Substitutions in a nanobody against a Bacteroides T9SS sorting domain protein

The target is a T9SS type A sorting domain-containing protein from Bacteroides, possibly a single domain of it: MYYYHLQSYQTFNPAKGSTAINCYIPLETVNAYIQIYNTMGGMVLKLPIGTKGQNEIYVDTYKLPNGIYIYSLVTDGRLIDTKRMIIAN

The starting binder is a 126-residue nanobody: QVQLVESGGGLVQAGGSLRLSCAVSGRTFSIRNNGWFRQAPGKEREFVAGISVSDGSTYVADSAKGRFTISRDNAKNSVYLQMDSLKPEDTALYYCAANPFSEELVIRMPPFYLYWGQGTQVTVSS

Predicted starting complex, target first:
Amino acid sequence: MYYYHLQSYQTFNPAKGSTAINCYIPLETVNAYIQIYNTMGGMVLKLPIGTKGQNEIYVDTYKLPNGIYIYSLVTDGRLIDTKRMIIAN
Amino acid sequence: QVQLVESGGGLVQAGGSLRLSCAVSGRTFSIRNNGWFRQAPGKEREFVAGISVSDGSTYVADSAKGRFTISRDNAKNSVYLQMDSLKPEDTALYYCAANPFSEELVIRMPPFYLYWGQGTQVTVSS
């Protein structure tokens, strides 16, 4: 059992978007994704995680309306954790 | 591993009442939310009611507000749905479900429920 350290934070780098997501991916993991949902339950983004260990994933938020979103970590087909984030462009 | 078993479904006349029960077993310490969902033939599964294990906050879909009440007995690891003033539109297969996520926004969202019961049929005759 692993502690994946899923969290999000606002960024101040306009070239990378307004939001970054941190997570730790166990070394034996084959597939990992961040899935982002609106509050209606619709998936709006699916972001592959290509590296193991500590990751920082920048979300291209300029195409998303400001508001509350749900982001989720999925590894090897299993929903591991889910949290809310705010997108404020 | 978590197992959920629903009971209490059946045939009832419009205006009547039923109480659904859900026995929760297995690794119940990981559960953060319980929910009731329903699915009528040819329709998508929809949220009916949910409850947070940590603080007992409840959530009820607009279609059931004022008529349905969700509750939980922590000592028995059981979840209940009291359904009053039943309508033919309430006819559906009712599912008990659970998830381990502290994020309460997902309590209404079926994709975030990891554990599901087999369902109990509720049929409301006019």

The site lies mostly on target strands. It includes the nonpolar Ile70 and Leu79, the aromatic Tyr37, a stretch from Asp81 to Arg84, and Gly41 beside a short loop. The nanobody meets it through CDR3, its third binding loop. Residues are numbered sequentially along each chain, with no antibody scheme.

All structures and binding effects described here are computed, not measured. Each variant carries substitutions in the binder and is compared with the template, the best design up to that point.

The first variant combines p.Pro111Tyr and p.Leu114Gln. Binder Pro111 only grazes target Leu79, while Leu114 rests against it. Here is the prediction for the pair: binding is up. Tyr111 lies against target Tyr37 and hydrogen bonds to it and to Gln35, and Gln114 bonds to the backbone of target Leu79. Both new side chains offer hydrogen bonds that the old ones cannot, which may explain the gain, though neither can be credited alone. This variant becomes the template.

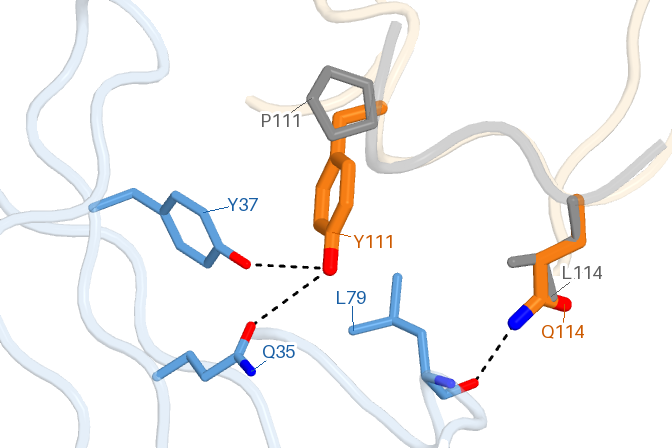
Binder p.Pro111Tyr and p.Leu114Gln near target Gln35, Tyr37 and Leu79, with old side chains in gray, new ones in orange and target residues in blue. Dashes in these pictures mark polar contacts in a single prediction; some don't hold up in repeat predictions, and the text doesn't count them.

Next, p.Phe101His changes a ring that covers target Leu79, Asp81 and Thr82. Under this substitution, predicted binding is far worse. His101 still reaches Leu79 and Thr82 but misses Asp81, and binder Gln114 loses its backbone bond. A smaller, more polar ring probably covers this surface less well.

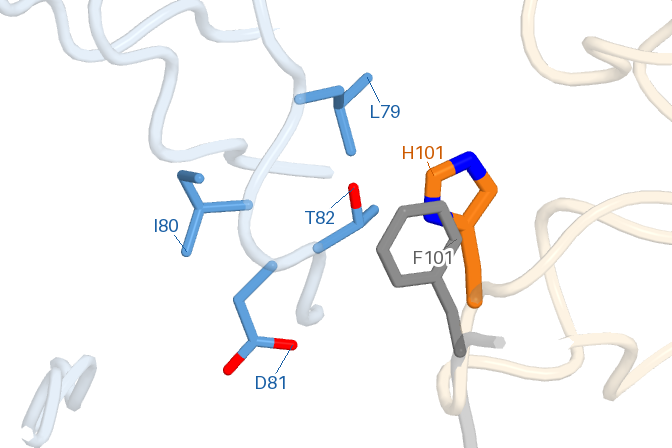
Binder p.Phe101His near target Leu79, Ile80, Asp81 and Thr82.

The neighboring p.Pro100Arg replaces a residue with no consistent target contact. Benchmarked against the template, the variant ranks about equally for predicted binding. Arg100 hydrogen bonds to the backbone of target Leu79, while binder Gln114 stops doing so. One bond seems simply to replace another, and Pro100 stays.

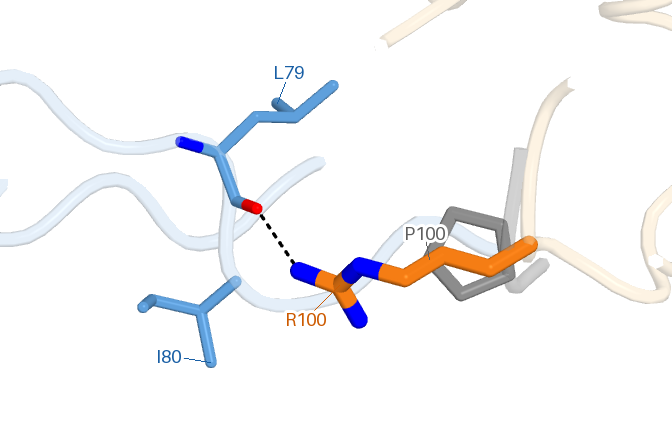
Binder p.Pro100Arg near target Leu79 and Ile80.

With p.Met109Ile, the change falls on a side chain touching target Thr39, Gly41 and Ile70. Against the template, it is predicted to make a better binder. Ile109 sits against target Met40 and Gly41. The contacts alone do not explain the gain, but a branched, less flexible side chain may settle more readily beside the loop. Ile109 joins the template.

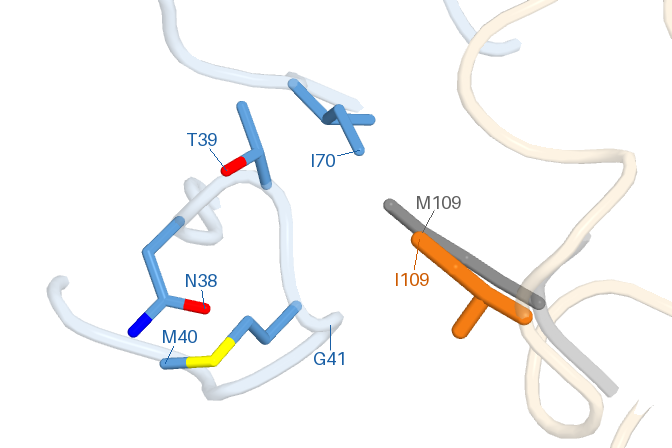
Binder p.Met109Ile near target Thr39, Met40, Gly41 and Ile70.

Another variant pairs p.Ser30Arg with p.Tyr111Lys. Binder Ser30, in CDR1, makes no lasting target contact, whereas Tyr111 bonds to target Gln35 and touches Tyr37 and Leu79. The computed call is that binding is essentially flat. Arg30 also stays clear of the target. Lys111 lies along target Tyr37 and bonds to the Gly41 backbone, perhaps making up for the lost tyrosine contacts. Neither substitution is kept.

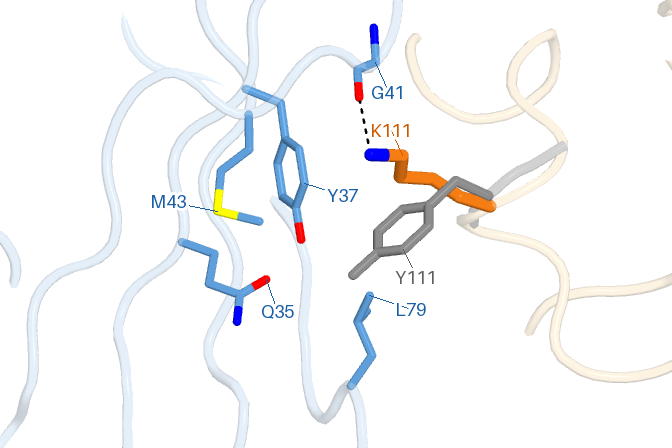
Binder p.Tyr111Lys near target Gln35, Tyr37, Gly41 and Leu79.

Now p.Leu105Gln is combined with p.Ile109Trp. Binder Leu105 leans on target Ile70 and Arg84, and Ile109 on Met40 and Gly41. Under these substitutions, modelled binding is much worse. The variant cannot be placed reliably on the target, so there are no new contacts to read. Glutamine may be too polar, tryptophan too bulky, or both.

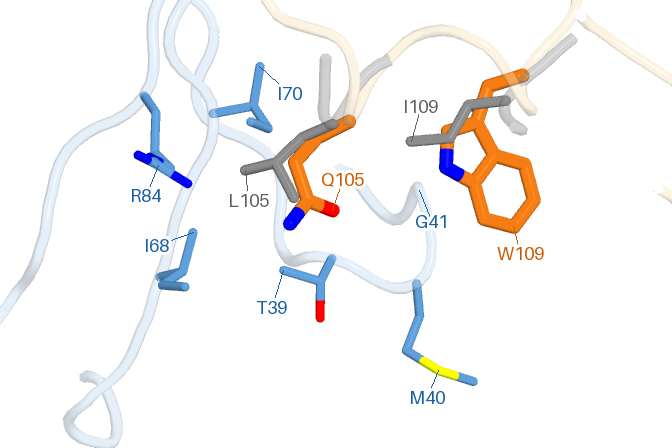
Binder p.Leu105Gln and p.Ile109Trp near target Met40, Gly41, Ile70 and Arg84.

The following pair is p.Phe112His and p.Gln114Asn. Binder Phe112 sits among target Tyr37, Ile70, Leu79 and Thr82, and Gln114 bonds to the Leu79 backbone. Compared with the template, this variant ranks far lower for predicted binding. His112 gains hydrogen bonds to target Ser72 and Thr82 but leaves Ile70, and the shorter Asn114 hardly reaches Leu79. Binder Glu103 also loses its bond to the target Arg84 backbone. New polar bonds apparently do not repay these losses, although the blame cannot be divided between the substitutions.

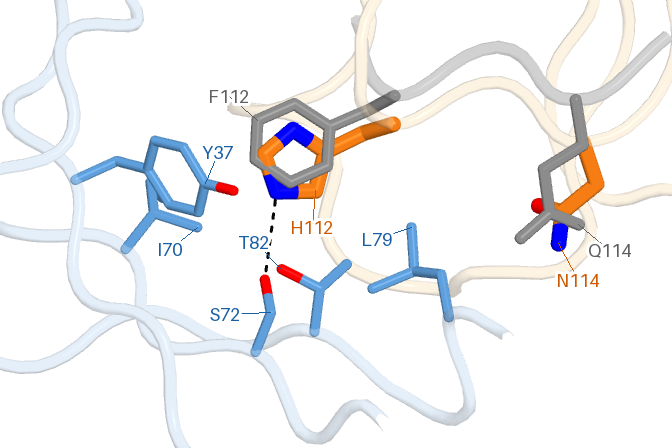
Binder p.Phe112His and p.Gln114Asn near target Tyr37, Ile70, Ser72, Leu79 and Thr82.

The substitution p.Glu104Asp shortens an acidic side chain that has no regular partner on the target. It is predicted to leave binding about unchanged. Asp104 forms a salt bridge with target Arg84, which binder Glu103 already engages. An added charge pair may be worth little once both groups give up contact with water. The template keeps Glu104.

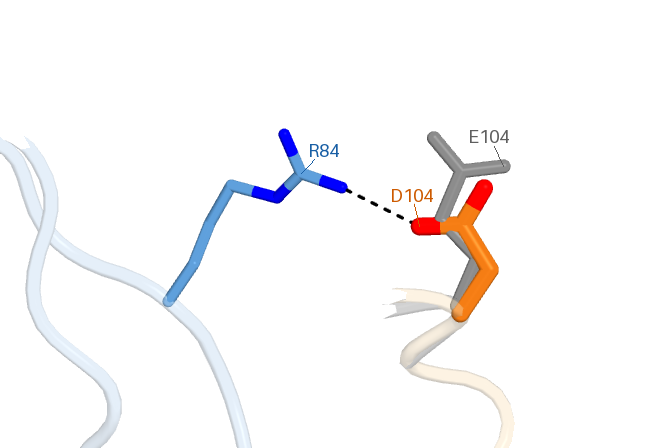
Binder p.Glu104Asp near target Arg84.

In p.Phe112Ile, a branched side chain replaces the ring lying among target Tyr37, Ile70, Leu79 and Thr82. The prediction is that binding is sharply down. Ile112 retains only Leu79 and Thr82, and neighboring binder Tyr111 loses its hold on target Gln35 and Leu79. Being hydrophobic is apparently not enough here, and the size and flat shape of the ring probably matter too.

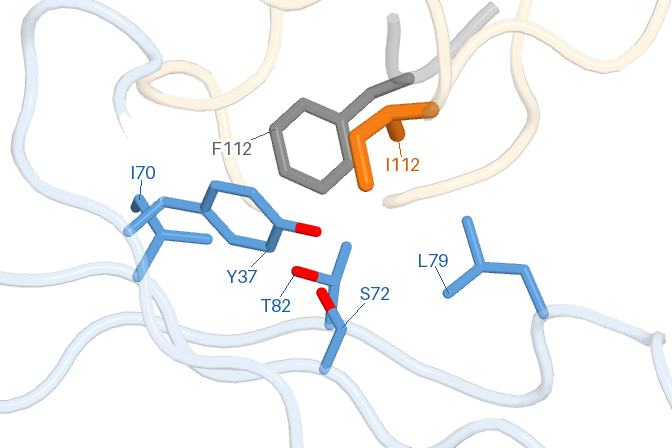
Binder p.Phe112Ile near target Tyr37, Ile70, Leu79 and Thr82.

Next, p.Tyr111Lys appears alone, removing the tyrosine that meets target Gln35, Tyr37 and Leu79. Under this substitution, predicted binding is largely unaffected. Lys111 again runs along target Tyr37 and bonds to the Gly41 backbone. The position seems not to require a ring, since lysine also offers a carbon surface with a polar tip. Tyr111 remains in the template.

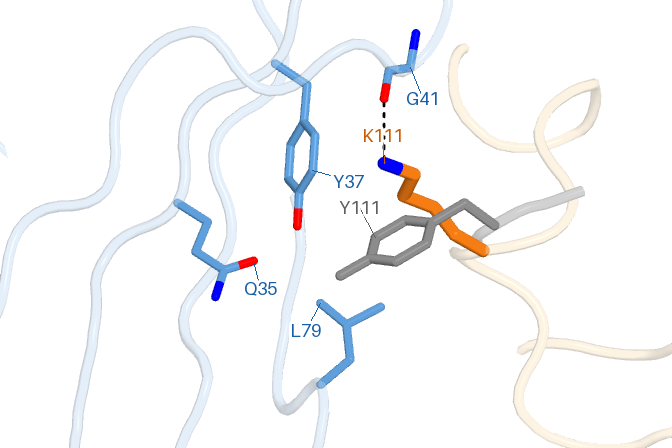
Binder p.Tyr111Lys near target Gln35, Tyr37, Gly41 and Leu79.

Likewise, p.Ser30Arg is tried alone, at a CDR1 position without steady target contact. Benchmarked against the template, it ranks about level for computed binding. Arg30 finds no partner on the target either, which probably explains why the added charge matters so little. It is not carried forward.

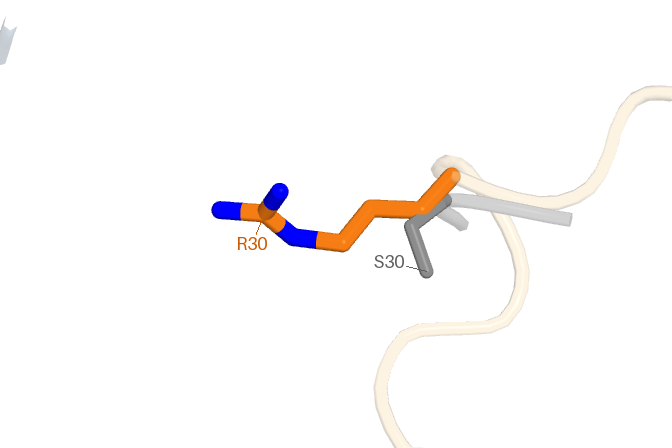
Binder p.Ser30Arg, with no target residue close enough to be drawn.

A further variant joins p.Val106Thr to p.Tyr111Lys. Binder Val106 touches target Ile70, and Tyr111 meets Gln35, Tyr37 and Leu79. Against the template, the pair is predicted to give a comparable binder. Thr106 shifts to target Thr82, and Lys111 repeats its earlier contacts. Since the lysine alone is neutral, threonine appears tolerated, plausibly because it has nearly the shape of valine. The template is unchanged.

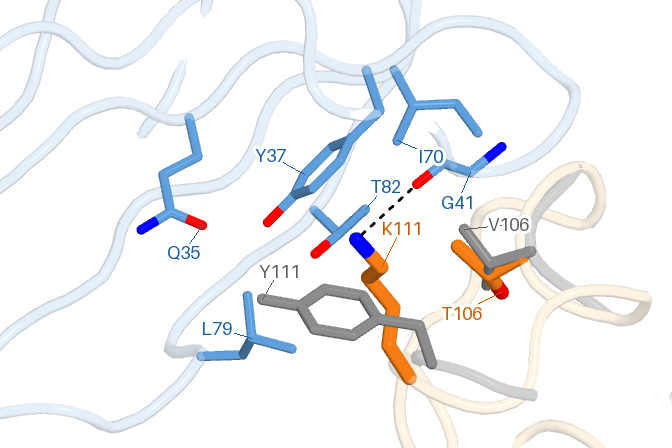
Binder p.Val106Thr and p.Tyr111Lys near target Tyr37, Gly41, Ile70 and Thr82.

The substitution p.Asn99Met alters a residue near the start of CDR3 that makes no consistent target contact. Here is the computed call: binding is up. Met99 does not engage the target either. Elsewhere, binder Phe101 gains target Ile80, while Leu105 leaves target Ile70 and Ile109 leaves Met40. These shifts offer no clear explanation, though methionine might support the loop's shape from within the binder. Met99 enters the template.

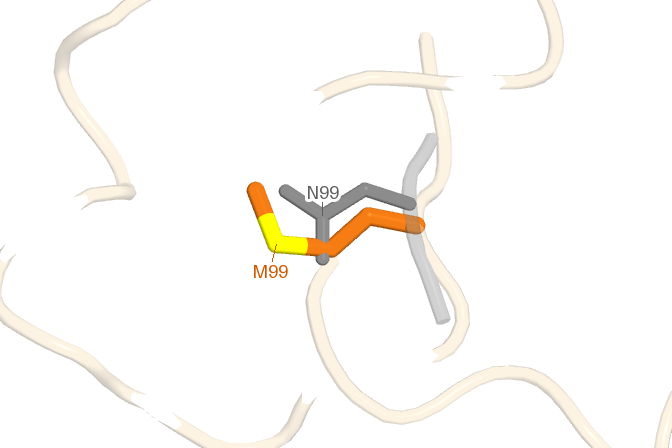
Binder p.Asn99Met, with no target residue near enough to show.

Then come p.Leu105His and p.Tyr111His together. In the current template, Leu105 touches target Arg84, and Tyr111 touches Tyr37 and Leu79. Under this pair, predicted binding is worse. His105 moves to target Ile68, and His111 lies against and bonds to Tyr37 without reaching Leu79. Binder Glu103 loses its contact with target Lys83 and its bond to the Arg84 backbone. That loosening may account for the decline, but neither histidine is tested alone.

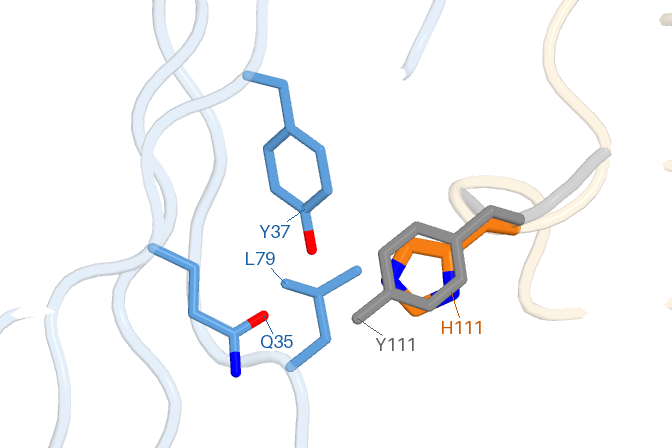
Binder p.Tyr111His near target Gln35, Tyr37 and Leu79.

With p.Glu103Asp, the side chain keeps its charge and shortens by one carbon. Binder Glu103 lies against target Lys83 and Arg84, forming both a salt bridge and a backbone hydrogen bond with Arg84. Set against the template, the variant ranks far lower for predicted binding. No dependable bound arrangement emerges. Glutamate's extra reach is probably needed to make both interactions at once.

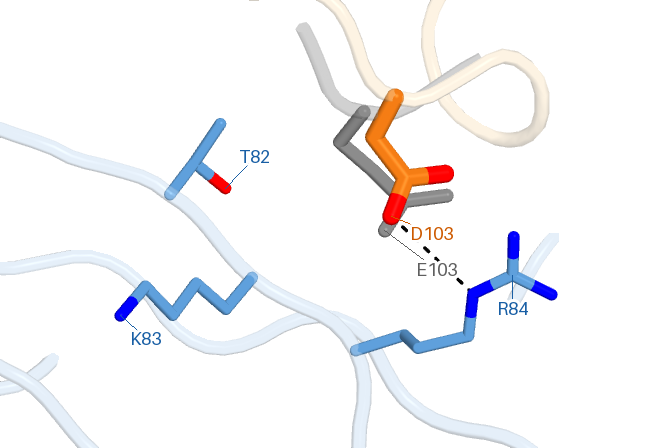
Binder p.Glu103Asp near target Thr82, Lys83 and Arg84.

The substitution p.Phe112Tyr adds a hydroxyl to the ring, which in this template touches target Tyr37, Ile70 and Thr82. It is predicted to make a poorer binder. Tyr112 contacts Leu79 and Thr82 instead, while binder Ile109 and Tyr111 come away from target Gly41 and Tyr37, respectively. The hydroxyl seems to displace the ring and its neighbors. Like histidine and isoleucine at this position, tyrosine fails to keep target Ile70.

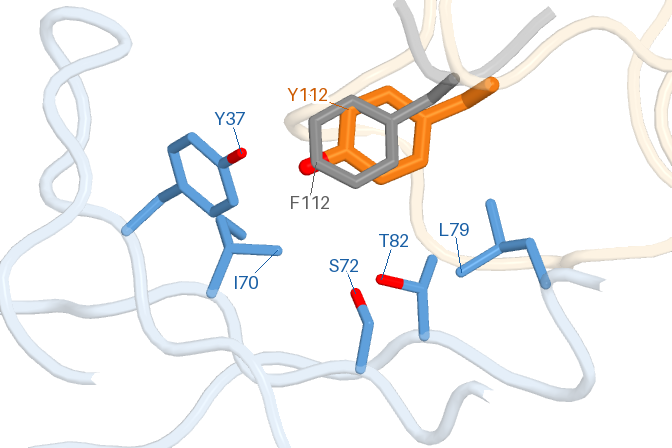
Binder p.Phe112Tyr near target Tyr37, Ile70, Ser72, Leu79 and Thr82.

In p.Phe101Asp, a small acid replaces the ring that now spans target Leu79, Ile80, Asp81 and Thr82. The modelled call is that binding is steeply down. The position of the binder on the target becomes uncertain. As with histidine, the likely cost is lost nonpolar cover, perhaps compounded here by repulsion from target Asp81.

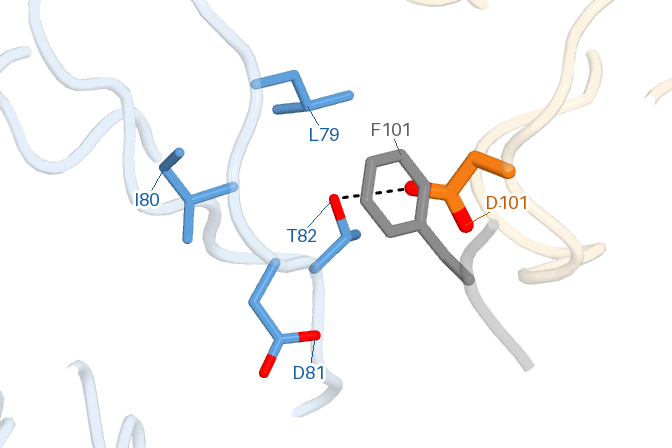
Binder p.Phe101Asp near target Leu79, Ile80, Asp81 and Thr82.

Another variant combines p.Ile109Pro with p.Phe112Tyr. Binder Ile109 rests on target Gly41, and Phe112 on Tyr37, Ile70 and Thr82. Under these substitutions, predicted binding is far worse. No trustworthy model of the complex results. Tyrosine alone causes a smaller drop, so proline probably adds to the damage, perhaps by forcing the CDR3 backbone into a different shape.

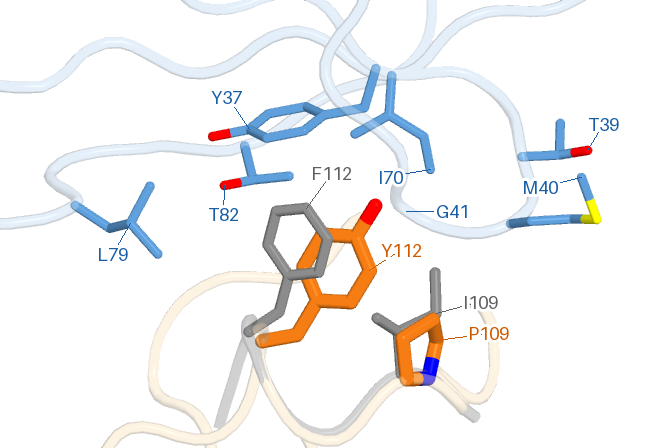
Binder p.Ile109Pro and p.Phe112Tyr, laid onto the template's pose, near target Tyr37, Gly41, Ile70 and Thr82.

The substitution p.Glu103Tyr puts an uncharged ring in place of the acid that lies along target Lys83 and bonds to Arg84. Benchmarked against the template, the variant ranks much lower for computed binding. It too lacks a reliable placement on the target. Tyrosine cannot form the salt bridge, and together with the aspartate result this suggests that both charge and length matter.

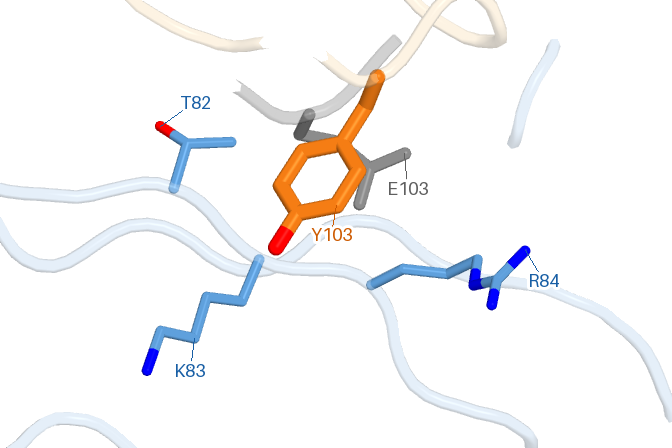
Binder p.Glu103Tyr near target Thr82, Lys83 and Arg84.

The best design overall carries p.Asn99Met, p.Met109Ile, p.Pro111Tyr and p.Leu114Gln. It is predicted to bind far better than the starting nanobody, and its interface is modelled with confidence.

Its sequence is: QVQLVESGGGLVQAGGSLRLSCAVSGRTFSIRNNGWFRQAPGKEREFVAGISVSDGSTYVADSAKGRFTISRDNAKNSVYLQMDSLKPEDTALYYCAAMPFSEELVIRIPYFYQYWGQGTQVTVSS

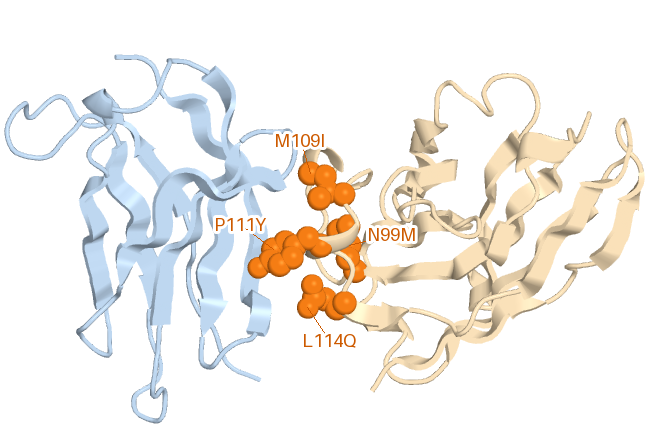
The whole final complex, with the target in pale blue, the binder in pale orange and the side chains that differ from the start as orange spheres.

For this target, the predictions favor a CDR3 anchored by two nonpolar rings and an acid. Binder Phe101 covers the target strand from Leu79 to Thr82, Phe112 fits among target Tyr37, Ile70 and Thr82, and Glu103 reaches both the side chain and the backbone of target Arg84. Every variant that alters one of these anchors is predicted to bind worse, even when the change is as small as an added hydroxyl or one carbon fewer.

Around the anchors, the predictions favor isoleucine at binder position 109, against target Gly41, and a long side chain with a polar tip, tyrosine or lysine, at 111, along target Tyr37. Position 106 accepts valine or threonine. Leucine is the safest choice at 105, beside target Arg84, although its polar replacements appear only in pairs. Met99 is favored without a steady target contact. Gln114 arrives only alongside Tyr111 and has no steady contact in the final model, so its own value is uncertain.

The predictions argue against smaller or more polar replacements for either phenylalanine, against shortening or neutralizing Glu103 and, less firmly, against tryptophan or proline at 109. A new hydrogen bond or salt bridge is not enough reason to keep a substitution, since those formed at binder positions 100 and 104 bring no predicted gain.